Target, an XRE-family helix-turn-helix transcriptional regulator from Thermonema: MLYLGKNIRFLRKRKGWTQEDLANRIGKKKSIIGNYEKGVTEPNLAILMRLGELFGVYWAHLVDCDLSGEPHASFLSDEIQRQIGEYRRQIERLEQENRRLEEKLRRLE

Starting minibinder: SQLRIMEQFAKFLRENSKDPELQKKAKELQKDHDEYVASGIKDPKLKEKLYKTFRETARLHEKKLAQ

The target's site centred on a hydrophobic helical patch of Leu45, Leu48, Met49 and Trp59, bordered by Glu42, Tyr58, His61 and Asp64. The binder met it with its first and third helices. All structures and effects were computed by comparing modelled interfaces, and none was measured. Each mutant was judged against its parent, the best design up to that point.

## Mutant 1

Serine was put in place of the binder's Gln2, which lay against target Met1 and hydrogen-bonded through its backbone to target Glu42. The mutation was predicted to be neutral and was not kept. Ser2 retained the backbone bond and added another to Glu42, perhaps offsetting the lost Met1 contact.

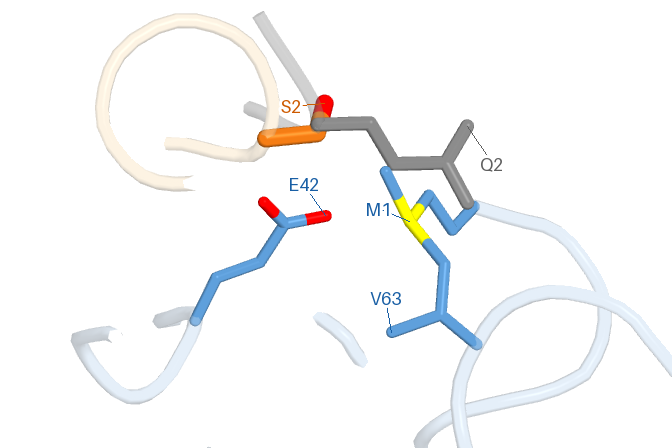
Position 2 of the binder, with the old glutamine gray, the new serine orange, and target Met1, Glu42 and Val63 blue. In every panel, a dashed line is a polar contact in that particular model; some don't hold up in repeat predictions, and the text doesn't count them.

## Mutant 2

The binder received threonine in place of Phe9, glutamate in place of Arg55 and valine in place of Leu65. Phe9 had rested on target Trp59, Arg55 had grazed Asp64, and Leu65 had touched Tyr58, Ile80 and Ile84. This mutant ranked far lower, with no reliable pose. Shrinking two hydrophobic side chains and putting an acid near Asp64 could each have contributed.

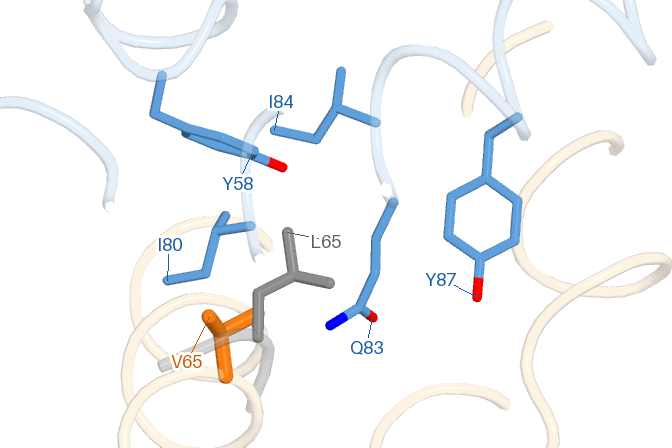
Valine in place of Leu65, near target Tyr58, Ile80 and Ile84.

## Mutant 3

Leucine went in place of the binder's Glu15, aspartate in place of Phe54 and alanine in place of Glu62. Glu15 had no lasting contact, Phe54 met target Trp59, and Glu62 lay on target Tyr58 while hydrogen-bonding to target His61. Predicted binding was greatly reduced, and the placement became uncertain. A charge beside Trp59 and the loss of Glu62's carboxylate were both plausible causes.

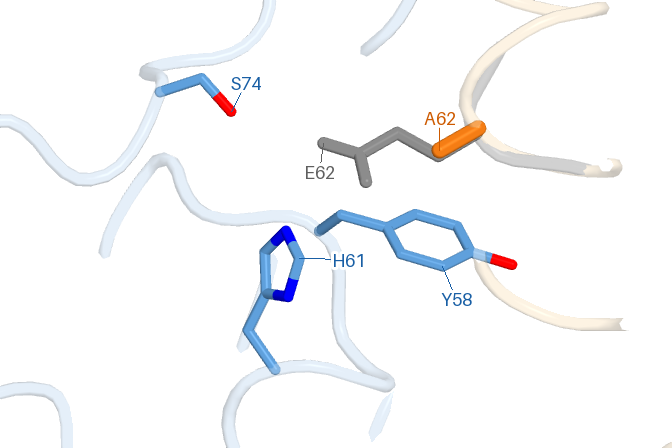
Alanine in place of Glu62, near target Tyr58 and His61.

## Mutant 4

Isoleucine stood in place of the binder's Gln8, which touched target Leu45 and hydrogen-bonded to its backbone. The change was predicted to be deleterious, leaving no dependable pose. An isoleucine side chain cannot hydrogen-bond, so this position probably needed a polar tip.

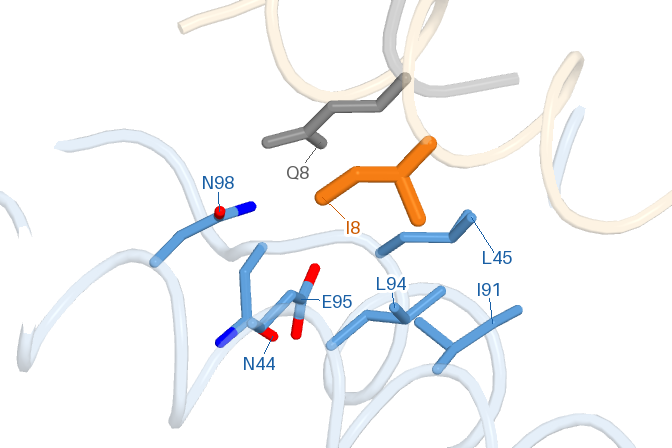
Isoleucine in place of Gln8, beside target Asn44 and Leu45.

## Mutant 5

This mutant had only serine in place of Phe9, the binder ring resting on target Trp59. It was less likely to bind, by the model, and could not be placed with confidence. A small polar residue presumably left the tryptophan's greasy surface uncovered.

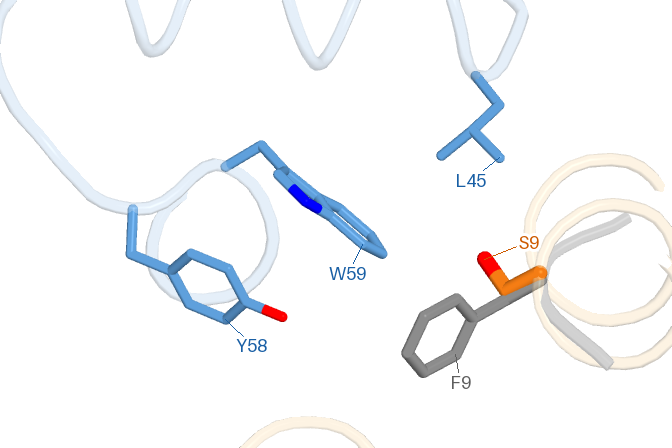
Serine in place of Phe9, near target Leu45 and Trp59.

## Mutant 6

The binder's third helix took methionine in place of Phe54, lysine in place of Arg55 and phenylalanine in place of Glu62. The originals contacted, respectively, target Trp59, Asp64 (faintly), and Tyr58 with His61. Together the mutations were predicted to weaken binding severely, and no clear pose emerged. As in mutant 3, the ring at 54 and the acid at 62 disappeared together, so their roles could not be separated.

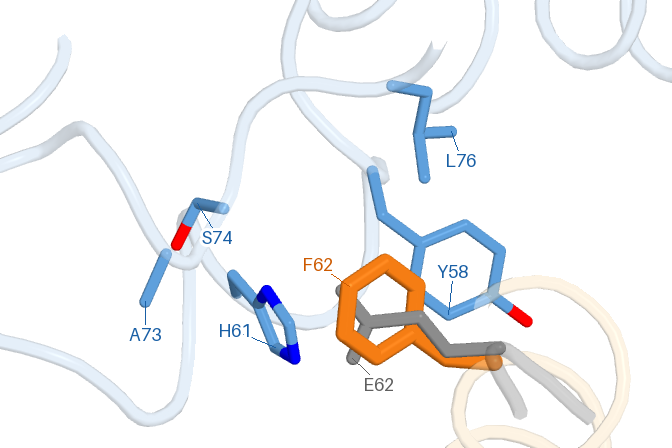
Phenylalanine in place of Glu62, near target Tyr58, His61 and Leu76.

## Mutant 7

Alanine was put in place of the binder's Gln2, tryptophan in place of Phe12 and leucine in place of Ala58. On the target, Gln2 had met Met1 and Glu42, Phe12 had covered Leu45, Met49, Tyr87 and Ile91, and Ala58 had brushed Tyr58 and Ala60. The mutant ranked far below the parent and lacked a trustworthy pose. Crowding by either enlarged side chain was possible, but neither was isolated.

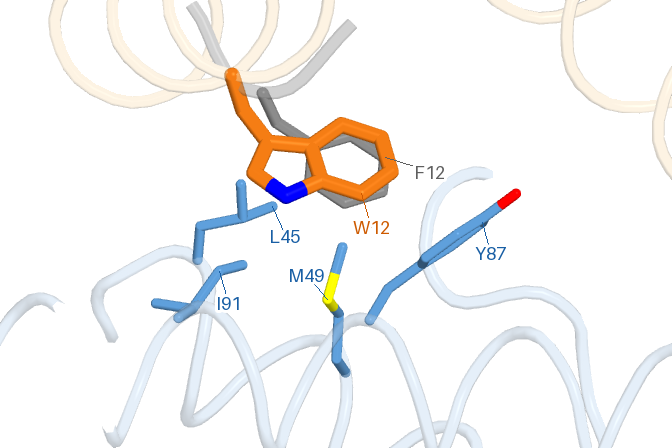
Tryptophan in place of Phe12, near target Leu45, Met49, Tyr87 and Ile91.

## Mutant 8

The binder gained lysine in place of Gln2, glutamate in place of Gln8 and tyrosine in place of Arg55. The old residues touched target Met1 and Glu42, Leu45, and the edge of Asp64, respectively. Predicted binding improved, and this mutant became the parent with all three mutations.

In a shifted pose, Lys2 formed a salt bridge with target Asp64, Tyr55 lay against and hydrogen-bonded to the same aspartate, and Glu8 preserved the Leu45 contacts. The binder's Ile5 reached target Asn44 and Phe9 reached Met49, while Arg59 let go of target His61 and Asp64. New partners for Asp64 may have helped, although no single mutation could be credited.

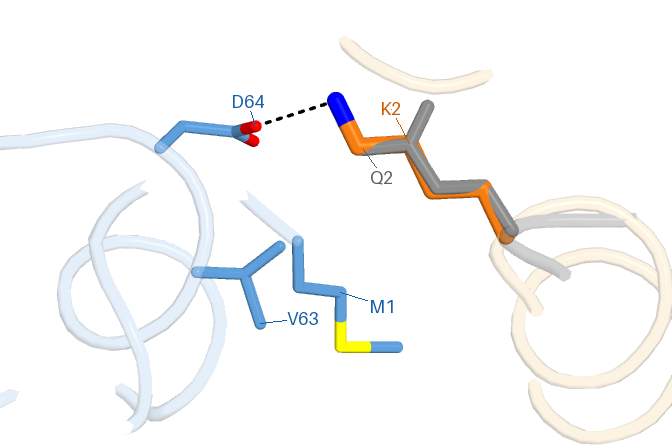
Lysine in place of Gln2, with target Met1, Val63 and Asp64.

## Mutant 9

The binder carried glutamine in place of Glu8, asparagine in place of Asp32 and arginine in place of Tyr55. Glu8 had held target Leu45, Tyr55 had held Asp64, and Asp32 had no steady partner. The combination ranked lower and was dropped.

Gln8 kept the Leu45 contacts and Asn32 remained free, but Arg55 touched Asp64 without a hydrogen bond. The binder's Ile5 also lost target Asn44, and Phe9 lost Leu45 and Met49. Lys2 was still present, suggesting that it was not sufficient for the earlier gain.

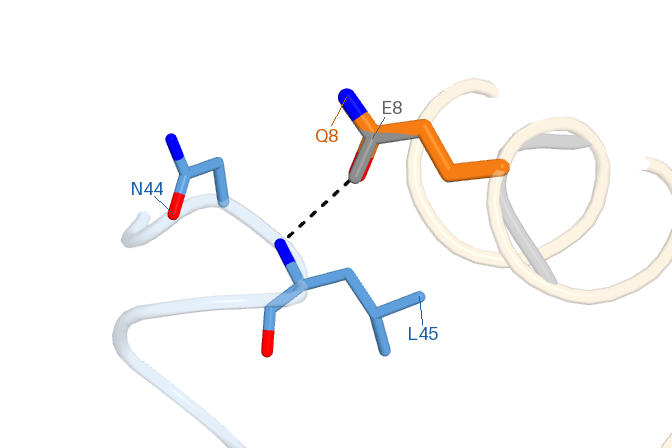
Glutamine in place of Glu8, beside target Asn44 and Leu45.

## Mutant 10

Glutamine went in place of the binder's Glu8, methionine in place of Phe12 and glycine in place of Ala58. The first two had shared target Leu45, Phe12 also covered Met49, and Ala58 skimmed Tyr58 and Ala60. The set was predicted to be strongly deleterious, with no settled pose. Losing a ring may have loosened the packing, and glycine tends to destabilize helices.

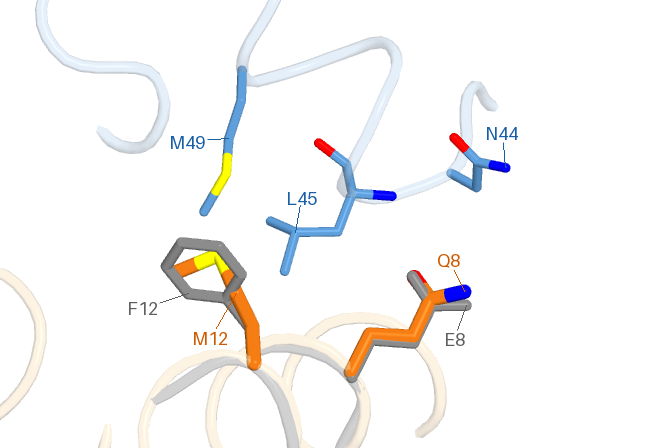
Methionine in place of Phe12 and glutamine in place of Glu8, near target Asn44, Leu45 and Met49.

## Mutant 11

Here the binder had leucine in place of Phe9, leucine in place of Ala58 and tyrosine in place of Gln67. Phe9 had spanned target Leu45, Met49 and Trp59, Ala58 had lightly touched Tyr58 and Ala60, and Gln67 had no stable contact. By the model, this mutant was much less likely to bind, and its position was unresolved. Leucine may have covered too little at 9 or taken too much room at 58.

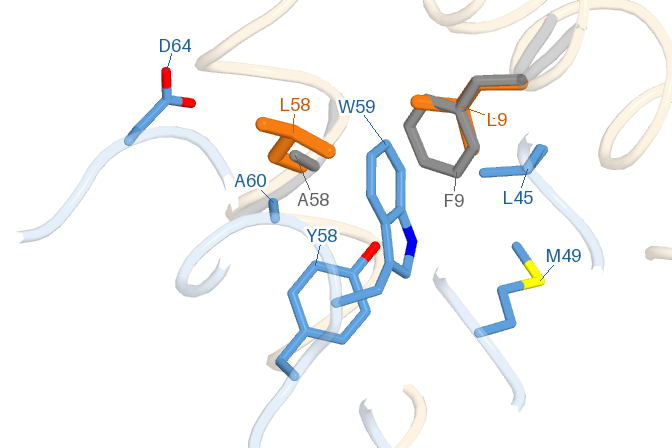
Leucines in place of Phe9 and Ala58, near target Leu45, Met49, Tyr58 and Trp59.

## Mutant 12

Arginine was put in place of Lys27, a residue of the binder's second helix with no persistent target contact. Predicted binding was essentially unchanged, so the parent stayed. Arg27 found no partner either, as expected for a like-charged swap away from the interface.

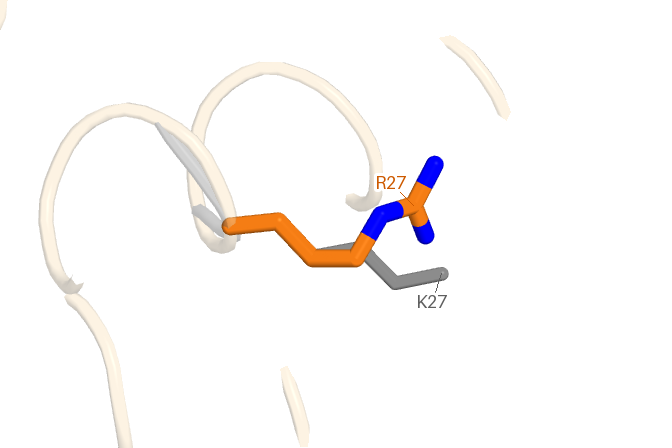
Arginine in place of Lys27, with no target residue close enough to show.

## Mutant 13

Glutamine stood in place of the binder's Ser1, whose backbone hydrogen-bonded to target Glu42. The mutant ranked much lower. Gln1 hardly reached Glu42, Lys2 lost its salt bridge to target Asp64, and Phe9 lost Leu45 and Met49. A larger terminal residue may have disturbed the seating of the whole first helix.

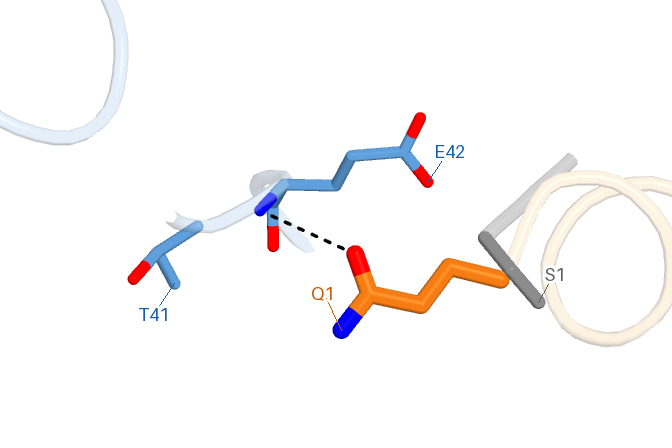
Glutamine in place of Ser1, near target Thr41 and Glu42.

## Mutant 14

The sole mutation was histidine in place of the binder's Glu62, which leaned on target Tyr58 and hydrogen-bonded to target His61. It was predicted to weaken binding sharply, and no convincing pose remained. Every mutant lacking Glu62 fared badly, suggesting that its flexible, acidic side chain suited the target histidine.

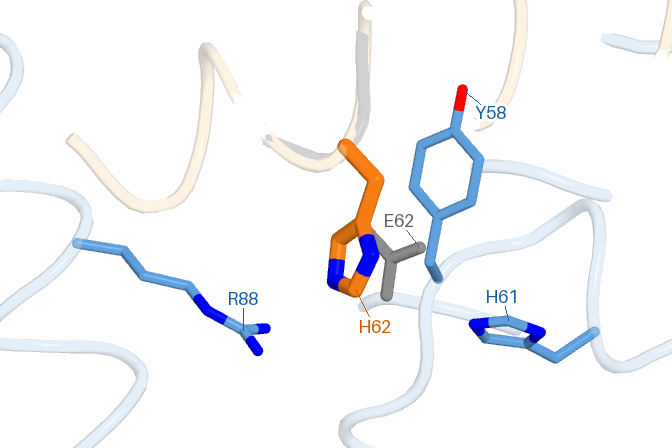
Histidine in place of Glu62, near target Tyr58, His61 and Arg88.

## Mutant 15

Tyrosine went in place of the binder's own His61, which both packed against and hydrogen-bonded to target Tyr58. Predicted binding fell steeply, without a reliable placement. The longer tyrosine probably could not reproduce the geometry of the imidazole's hydrogen bond.

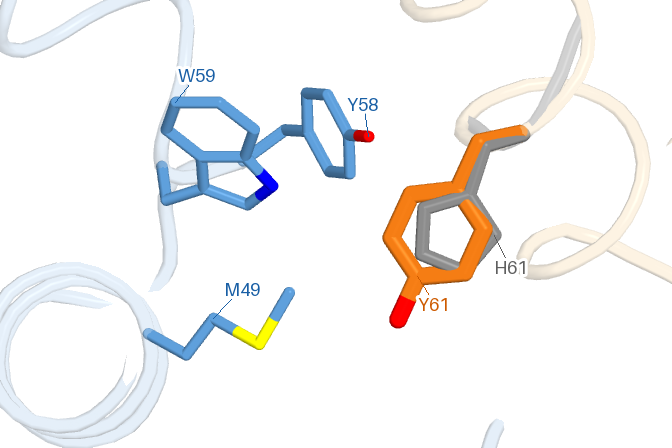
Tyrosine in place of binder His61, near target Met49, Tyr58 and Trp59.

## Mutant 16

The binder received tyrosine in place of Phe54, which lay against target Trp59. This was predicted to be beneficial and was carried forward. The pose moved, and Tyr54 kept Trp59 while touching and hydrogen-bonding to target Asp64. Tyr55 gave up its own bond to Asp64, and Phe9 left Met49. The added hydroxyl probably let one ring serve both the hydrophobic patch and its polar rim.

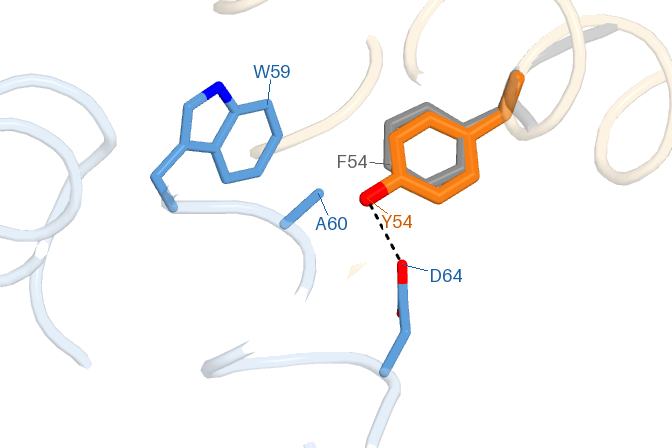
Tyrosine in place of Phe54, with target Trp59, Ala60 and Asp64.

## Mutant 17

Tryptophan was put in place of the binder's Phe12, which covered target Leu45 and Met49. The mutant ranked higher and became the parent. Trp12 touched the same residues in a shifted pose, so the contacts did not explain the gain, though a broader ring may have covered them better. Mutant 7 had included this mutation, and its poor result presumably reflected the accompanying changes or the different parent.

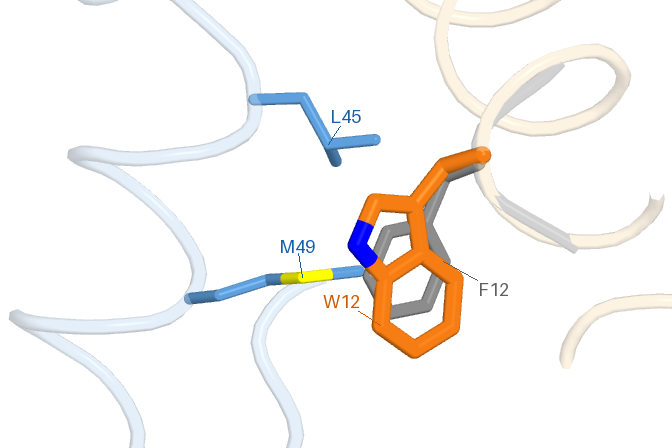
Tryptophan in place of Phe12, against target Leu45 and Met49.

## Mutant 18

The binder took histidine in place of Ser1, tyrosine in place of Arg4 and isoleucine in place of Ala58. Ser1 had bonded to target Glu42, Arg4 had a salt bridge to Glu42 and a hydrogen bond to Pro43's backbone, and Ala58 just reached Tyr58 and Ala60. Predicted binding was greatly reduced, and the mutant was discarded.

In the altered pose, His1 touched and hydrogen-bonded to Glu42, and Ile58 met target Tyr58, Trp59 and Ala60. However, Tyr4 had no steady contact, Lys2 left target Val63, and Tyr54 lost its bond to Asp64. The added packing apparently did not repay these losses.

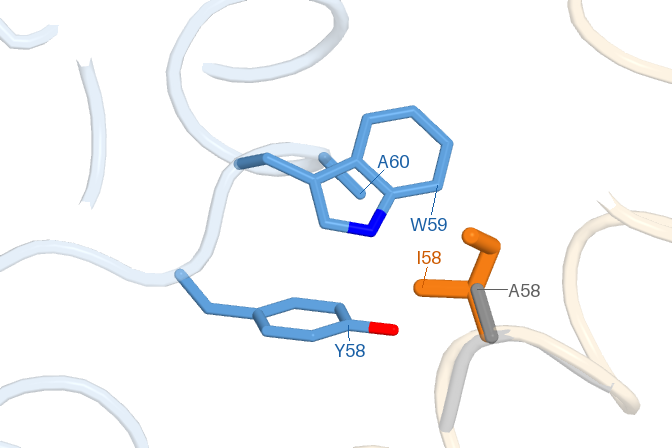
Isoleucine in place of Ala58, against target Tyr58, Trp59 and Ala60.

## The resulting design

Mutant 17 was the best overall: SKLRIMEEFAKWLRENSKDPELQKKAKELQKDHDEYVASGIKDPKLKEKLYKTYYETARLHEKKLAQ

It carried Lys2, Glu8, Trp12, Tyr54 and Tyr55 as its mutations, ranked far above the start, and had a confidently predicted interface.

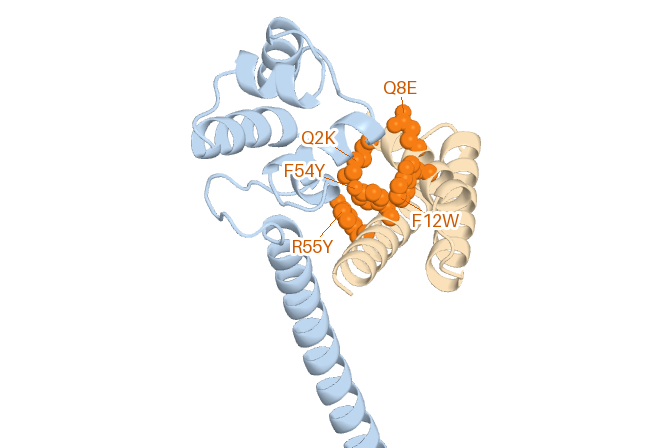
The final complex, with the target pale blue, the binder pale orange and the mutated side chains as orange spheres.

The predictions favored a hydrophobic centre, with the binder's Ile5, Phe9, Trp12 and Tyr54 covering target Leu45, Leu48, Met49 and Trp59, and aromatic rings at 9, 12 and 54. Around it they favored matched polar partners. The binder's Ser1 and Arg4 met target Glu42, Glu8 met the Leu45 backbone, and Lys2, Tyr54 and Tyr55 surrounded Asp64. The binder's His61, Glu62 and Leu65 enclosed target Tyr58, with Glu62 also bonding to target His61.

The predictions argued against a bulky residue at binder position 1, a nonpolar one at 8, a small one at 9, and replacing His61 or Glu62. Keeping Ala58 also looked prudent, although it was only ever changed alongside other residues.